User: The target is the Mth938-like domain-containing protein from Profftella.

Target sequence: MELKKIINTKHQTIVAYTNYGVKFRNGIFYTKSFLVSPEIDPIFWSINKYNFLTKKDFIHISKFNPSVVILGTGNIQHFIHPKLTYILTQKNIGIECMNNQAACRTYNILVSDDIKAMLALILD

Starting minibinder: MSAKARHIPNAVLYAAAVQHMRRHGSTPALERERDSLRRKVEAYRAKHPRTGERLLRAAEAMVNQ

Predicted structure:
């Protein structure tokens, strides 16, 4: 008899953002960049500054097939050239760039409204 | 991407711009950004009055924490 694994998406919401990290509802605190969605636990991401983003990062993100990507580019919003994000546009995946505090707030609201969002958060 | 999914980022960014202007003052660039976001937020609320009001209040609450 296989035990059915229970996926609890409520643990994917963010309860605190600081300049040094992000705390999730399950109590885990992340100090390094990550990708997260309601269906996955946070995945560490080696990018620590917005200007190191490449097309390969967005190709990787696109494979999760979110409805929308919320990209937190750090303490302030930074412009991300459309050539980097084109794969998302081609797959009709939305992308919104903003500072990290706004990104966390936006992600929580999207998730609470049952939208398949992915948060990509860059922490230095 | 659904209309709601497109709207929620705009609502949060709008609420954040309004809060910033109240606390720190404004610039012409910030006012233009606030006005652009306001138009998008109001367009959504015209089509979805109850949902639009709920989402704007949620965005305001999250921003004011």
């Amino acid at each position: 008899m296989e035990l059915k694994k229970i996926i609890n998406t409520k643990h994917q919401t963010i309860v605190a953002y600081t300049n040094y990290g992000v705390k999730f509802r399950n109590g885990i605190f992340y100090t390094k960049s990550f990708l997260v969605s309601p269906e996955i636990d946070p995945i560490f991401w080696s990018i620590n500054k917005y200007n190191f983003l490449t097309k390969k990062d967005f190709i990787h993100i696109s494979k999760f097939n979110p409805s929308v990507v919320i990209l937190g580019t750090g303490n302030i919003q930074h412009f991300i050239h459309p050539k980097l994000t084109y794969i998302l546009t081609q797959k009709n995946i939305g992308i919104e760039c903003m500072n990290n505090q706004a990104a966390c707030r936006t992600y929580n609201i999207l998730v609470s409204d049952d939208i398949k969002a992915m948060l990509a958060l860059i922490l230095d | 991407m659904s209309a709601k999914a497109r709207h929620i980022p705009n609502a949060v960014l709008y609420a954040a711009a309004v809060q910033h202007m109240r606390r720190h003052g404004s610039t012409p660039a910030l006012e233009r950004e606030r006005d652009s976001l306001r138009r998008k937020v109001e367009a959504y609320r015209a089509k979805h009055p109850r949902t639009g009001e709920r989402l704007l209040r949620a965005a305001e609450a999250m921003v004011n924490q």

All structures and binding outcomes here come from computation, not from experiment. What does M62→E do in the binder's third helix?

Advisor: It makes a far better predicted binder, which becomes the working design. M62 lies against target R105 and I109 and makes a backbone hydrogen bond to R105. E62 keeps both neighbours but not the bond. A negative side chain may suit the surroundings of an arginine, though no salt bridge is predicted, and the contacts alone do not explain so large a gain.

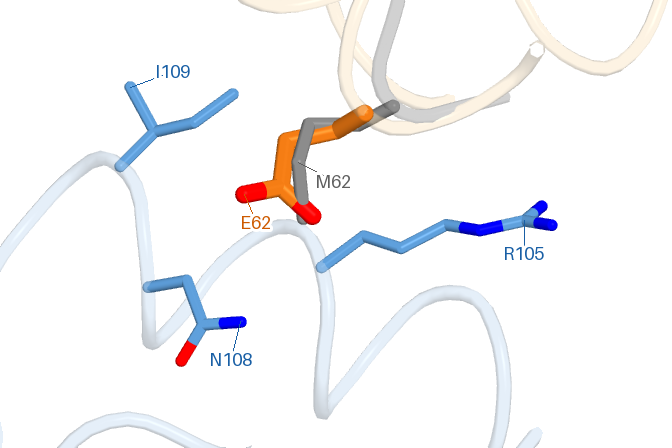
M62→E, with the old side chain in gray, the new one in orange, and target R105, N108 and I109 in blue. The close-ups each come from a single predicted structure, whose polar contacts are dashed; the text goes by what most predictions agree on, which may be fewer bonds.

User: What about M1→V, in the loop that starts the binder?

Advisor: This variant ranks about the same, so the working design keeps M1. Methionine rests on target strand residues V68 and G94, while valine touches I93 and G94. Trading one nonpolar neighbour for another seems to be an even exchange.

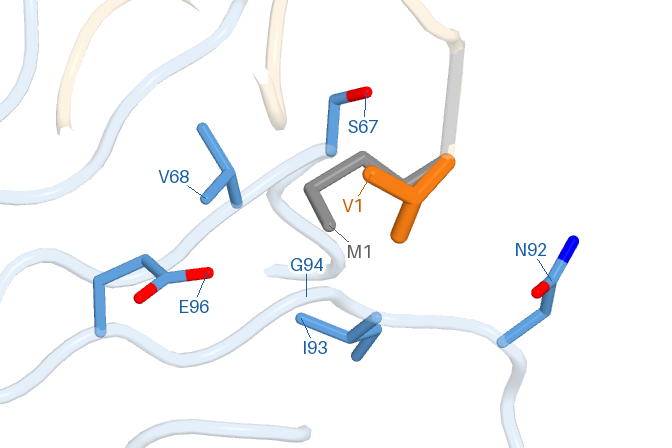
M1→V beside target V68, I93 and G94.

User: How does E62→W fare?

Advisor: It ranks far worse, and E62 stays. With glutamate, this position sits against target R105 and I109; with tryptophan, the binder cannot be placed reliably. The large ring may be hard to accommodate, but there are no dependable contacts to confirm that.

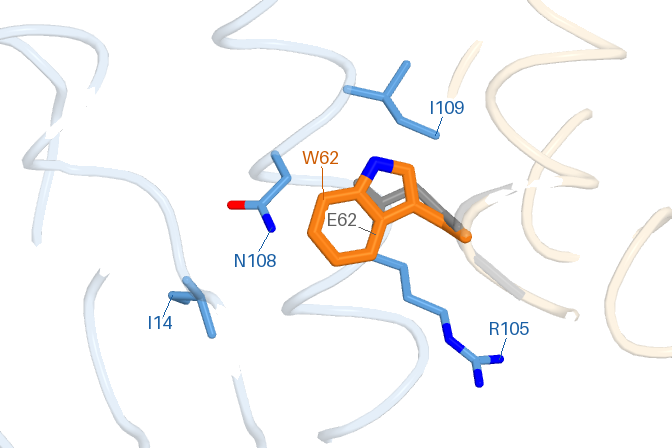
E62→W with target R105, N108 and I109.

User: And K4→H, in the first helix?

Advisor: The result is a far poorer predicted binder and is set aside. K4 touches target D113 and I115 and forms a salt bridge with D113, whereas the variant has no trustworthy position on the target. Histidine's mostly uncharged ring may fit poorly where the flexible lysine lies.

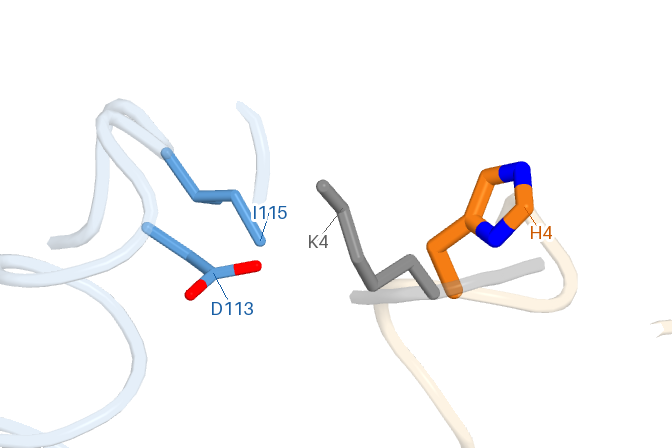
K4→H overlaid on the earlier design's pose, with target D113 and I115.

User: What happens with E62→S?

Advisor: The ranking is essentially unchanged, and the working design retains E62. Serine touches target R105 and makes a backbone hydrogen bond to it, but no longer reaches I109. Binder V63 also loses its backbone bond to R105. Since a small, neutral residue does about as well, negative charge does not appear essential here.

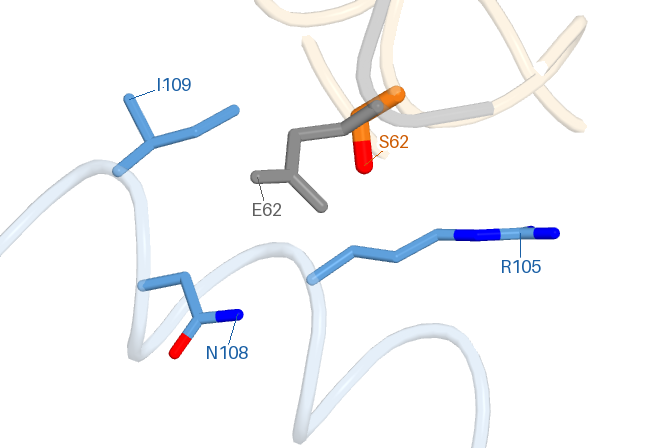
E62→S near target R105, N108 and I109.

User: Suppose A5→V in the first helix comes together with A59→V in the third.

Advisor: The pair ranks far worse, so both alanines remain. A5 sits against target I115, and A59 only grazes I109. With both valines, the prediction settles on no clear binding arrangement. Valine is bulkier and less suited to helices than alanine, which could matter at either site, but neither edit can be singled out.

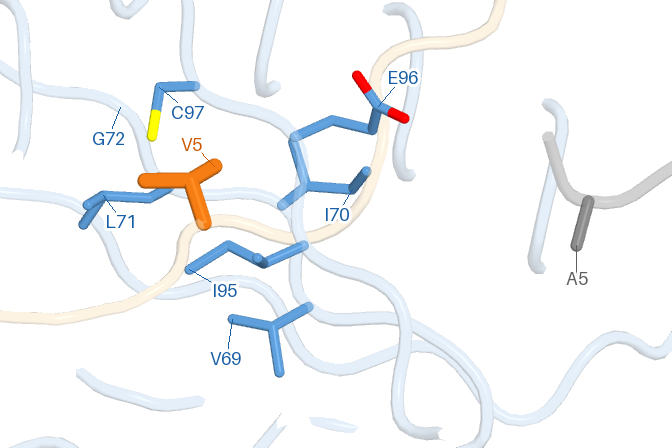
A5→V superimposed on the earlier design's pose, with target residues including I70, I95 and E96.

User: How does E62→D compare?

Advisor: It is a far poorer predicted binder, and E62 is kept. Aspartate carries the same charge on a shorter side chain. It touches target R105 and gains a backbone hydrogen bond there, while the I109 contact and binder V63's bond to R105 disappear. Serine shows the same pattern without the penalty, so these contacts do not account for the drop.

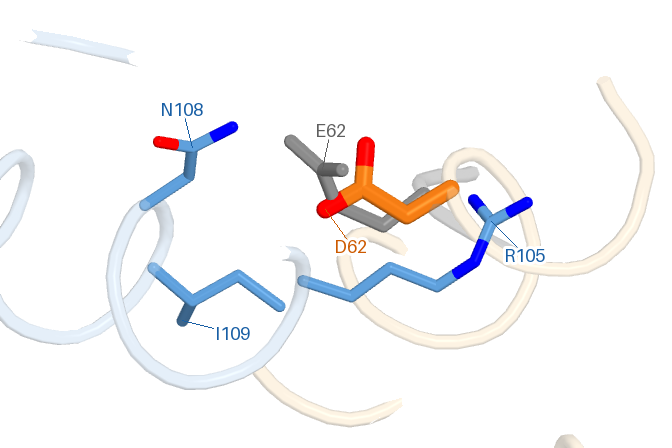
E62→D alongside target R105, N108 and I109.

User: What about A5→V with I8→M, both in the first helix?

Advisor: Together they rank far worse, and neither is adopted. In the working design, A5 meets target I115, and I8 nestles against I109 and L110 on a target helix. The variant's placement is too uncertain to read contacts from. Both edits keep nonpolar character, suggesting a problem of shape. A5→V also appears in the earlier pair, but its own effect is not isolated.

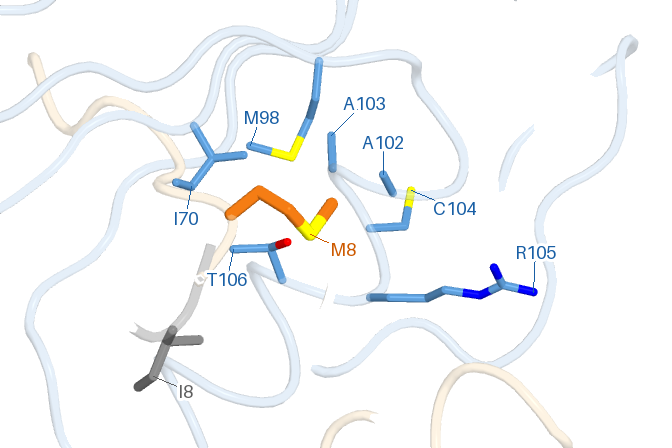
I8→M laid over the earlier design's pose, with target residues including M98, A102 and T106.

User: What does K4→P do?

Advisor: It gives a far poorer predicted binder, so K4 stays. Lysine's contacts with target D113 and I115 give way to a complex with no reliable arrangement. Proline lacks a backbone amide hydrogen and restricts the chain, so it may alter how the first helix begins.

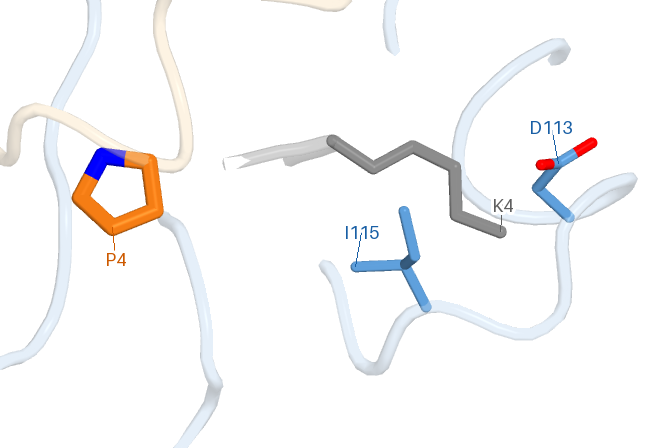
K4→P placed on the earlier design's pose, beside target D113 and I115.

User: And A3→P in the first helix, combined with R50→E in the third?

Advisor: This variant ranks better, and both edits enter the working design. Neither position has a consistent contact with the target before or after, so the contacts offer no explanation. Proline can suit the first turn of a helix, and swapping arginine for glutamate makes the binder less positive. Either might help indirectly, but the credit cannot be divided.

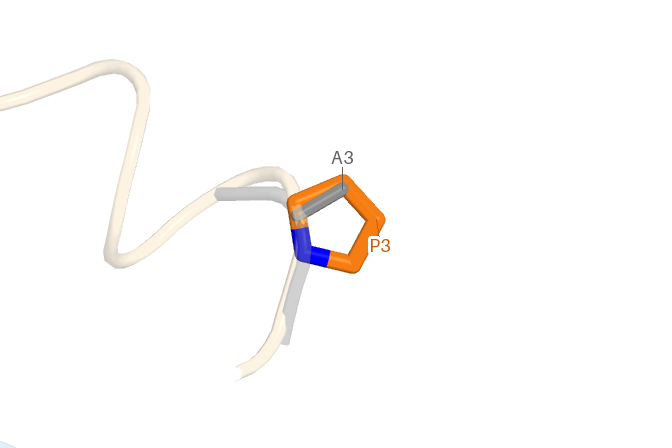
A3→P, with no target residue near enough to be shown.

User: How does I8→K turn out?

Advisor: The lysine variant is a far poorer predicted binder and is dropped. I8 lies on target I109 and L110, while K8 leaves the binder without a dependable placement. A likely reason is the cost of bringing a charge onto that hydrophobic patch, along with losing isoleucine's shape.

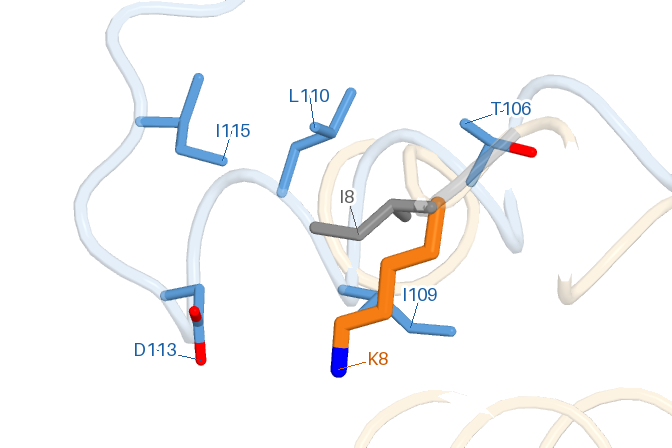
I8→K overlaid on the earlier design's pose, with target I109, L110 and D113.

User: What about K4→N?

Advisor: It ranks far worse, leaving K4 in place. Lysine pairs with target D113 and touches I115, but with asparagine the binding arrangement is unresolved. This short, polar residue offers little nonpolar surface and tends to disfavor helices, either of which may contribute.

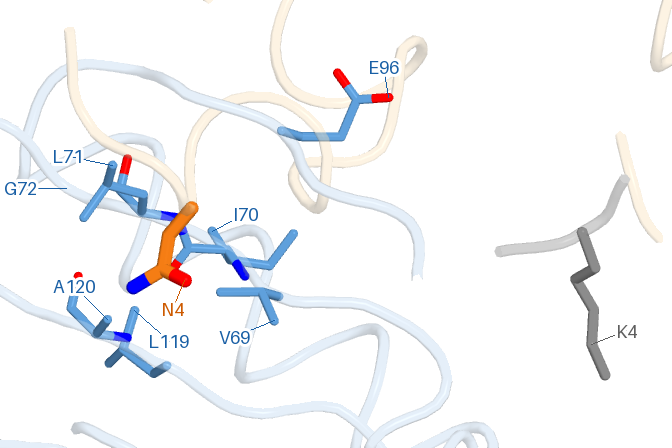
K4→N superimposed on the earlier design's pose, with target residues including I70, E96 and L119.

User: What is the effect of E42→R, in the second helix?

Advisor: The variant ranks about level with the working design, which keeps E42. Neither glutamate nor arginine engages the target steadily from here, which probably explains why reversing the charge matters so little.

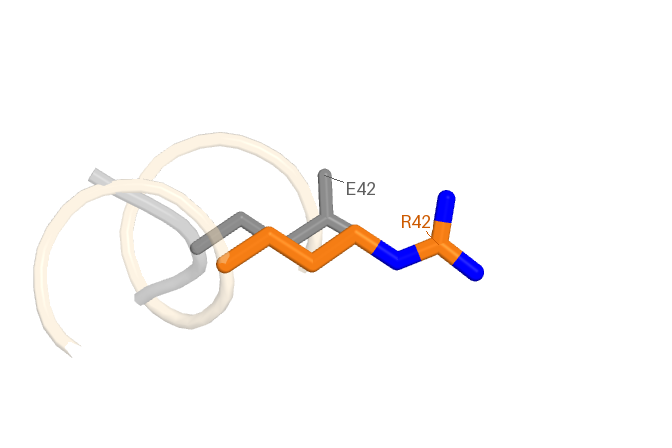
E42→R, with no target residue within drawing range.

User: And P9→I, in the first helix?

Advisor: That is a better predicted binder and becomes the working design. P9 touches target E96 and T106. I9 keeps E96 and exchanges T106 for I70, a hydrophobic strand residue. Nearby, binder A5 eases away from target I115, and K4 no longer lies against D113, though their salt bridge survives. The new nonpolar contact plausibly outweighs those losses, and removing a proline from within the helix may also steady it.

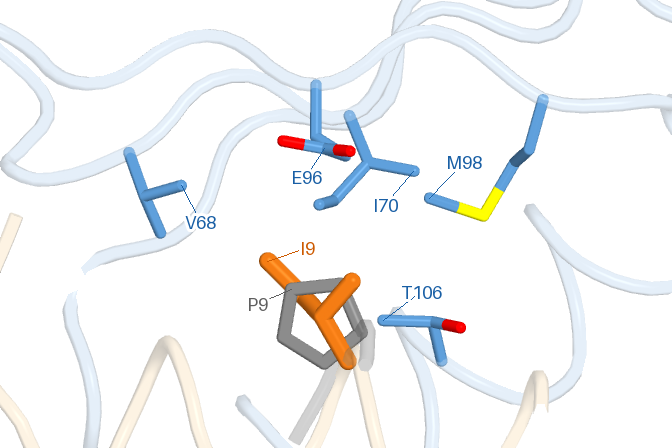
P9→I among target V68, I70, E96, M98 and T106.

User: What happens with A5→P plus V63→M, near the end of the third helix?

Advisor: The combination ranks far worse and is not carried forward. A5 only brushes target L110 and I115, whereas P5 presses against both and against V68. M63 touches target R105 but lacks V63's backbone hydrogen bond to it. Binder S2 gains a hydrogen bond to the backbone of target D113, which I8 now touches too.

However, binder M1 leaves target V68 and G94, and K4 loses its salt bridge. The start of the binder seems to be seated less favorably despite its new contacts, though either edit could be responsible.

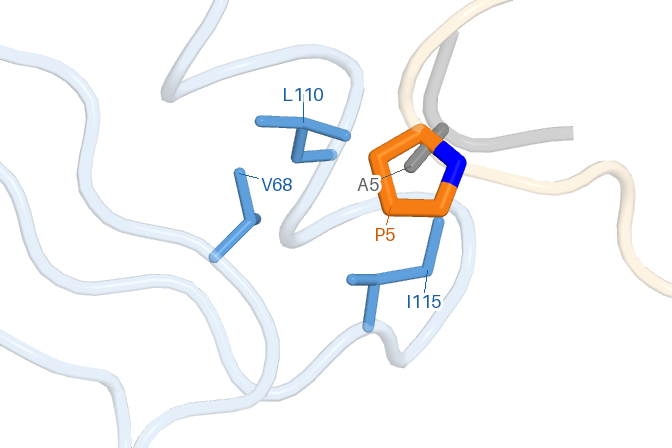
A5→P with target V68, L110 and I115.

User: How does I8→Q do?

Advisor: Glutamine makes a far poorer predicted binder, so I8 remains. Q8 still touches target I109 and L110, and also reaches D113 and hydrogen-bonds to it. Elsewhere, binder M1 trades target G94 for E96, V12 gains target I109, and E62 bonds to target N108. Binder K4 and I9 lose target I115 and I70, respectively. The added hydrogen bonds apparently cannot replace isoleucine's fit on the hydrophobic patch.

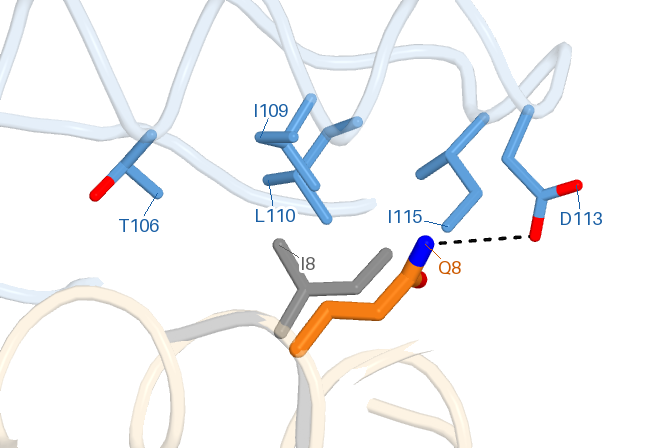
I8→Q beside target I109, L110 and D113.

User: What about I8→L?

Advisor: It too ranks far worse, and the working design is unchanged. L8 keeps target I109 and L110 and adds D113. Binder A5 gains target I115, I9 gains L110, and E62 hydrogen-bonds to N108, while K4 loses its contact with I115. These changes do not obviously explain such a fall. Leucine has the same size as isoleucine but branches farther from the backbone, so the site appears sensitive to shape as well as hydrophobicity.

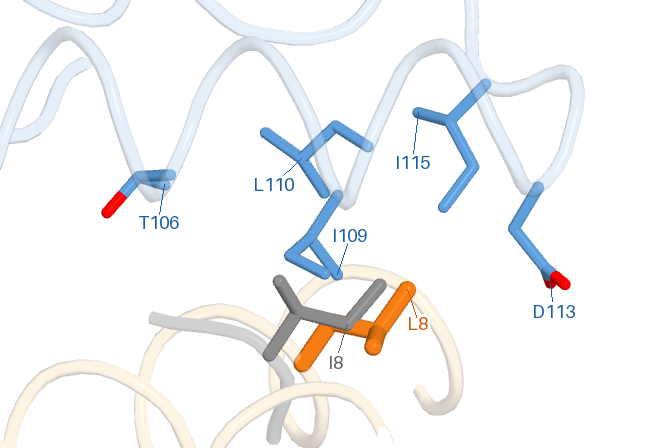
I8→L near target I109, L110, D113 and I115.

User: And K4→V together with V63→T?

Advisor: The pair ranks about the same, so K4 and V63 are retained. V4 gives up the salt bridge and only skims target D113 and I115. T63 rests against target R105 in place of V63's backbone hydrogen bond. Binder V12 gains contacts with target A102 and R105, and E62 bonds to N108. These gains may offset the losses. The edits' separate effects are unknown, but K4's salt bridge appears dispensable in this setting.

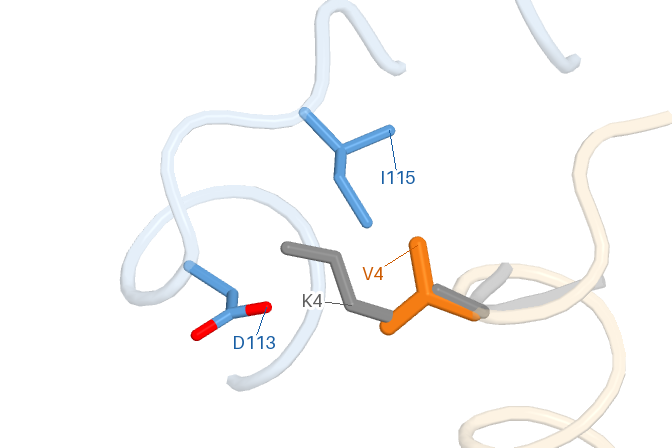
K4→V with target D113 and I115.

User: Which design is best overall, and what does this target want from a binder?

Advisor: The best carries A3→P, P9→I, R50→E and M62→E. It is a far better predicted binder than the starting design, with a confidently modelled interface.

Final sequence: MSPKARHIINAVLYAAAVQHMRRHGSTPALERERDSLRRKVEAYRAKHPETGERLLRAAEAEVNQ

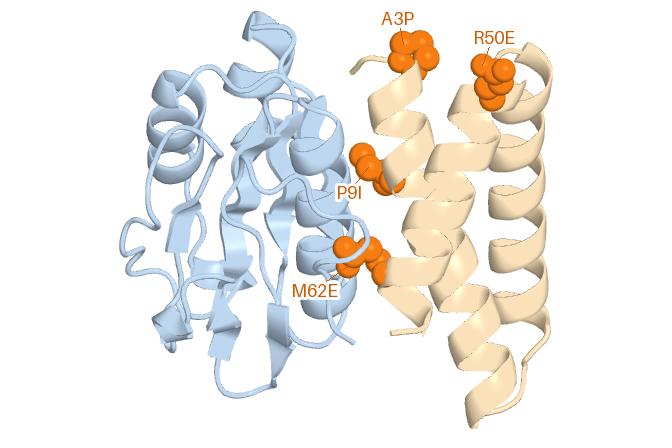
The whole final complex, with the target in pale blue, the binder in pale orange, and side chains that differ from the start as orange spheres.

The predictions favor a nonpolar face on the binder's first helix. Position 8 prefers isoleucine against target I109 and L110, and position 9 does better with isoleucine reaching target I70 than with proline. Binder V12 on target T106, L13 on M98, and the loop residue M1 on V68 and G94 extend that face.

Around it, binder K4 and R54 form salt bridges with target D113, and R6 with target E96, although neither arginine is tested by an edit. On the third helix, position 62 favors glutamate or serine beside target R105, and binder V63 adds a backbone hydrogen bond to that arginine. Binder P3 and E50 help as a pair without steady target contact.

The predictions argue against lysine, glutamine or even leucine at position 8; histidine, proline or asparagine at 4; and methionine, tryptophan or aspartate at 62. Alanine is the cautious choice at 5, although its replacements appear only alongside other edits. Overall, they favor side chains of the appropriate shape, since a similar charge, a similar size or an extra hydrogen bond does not ensure a better predicted binder.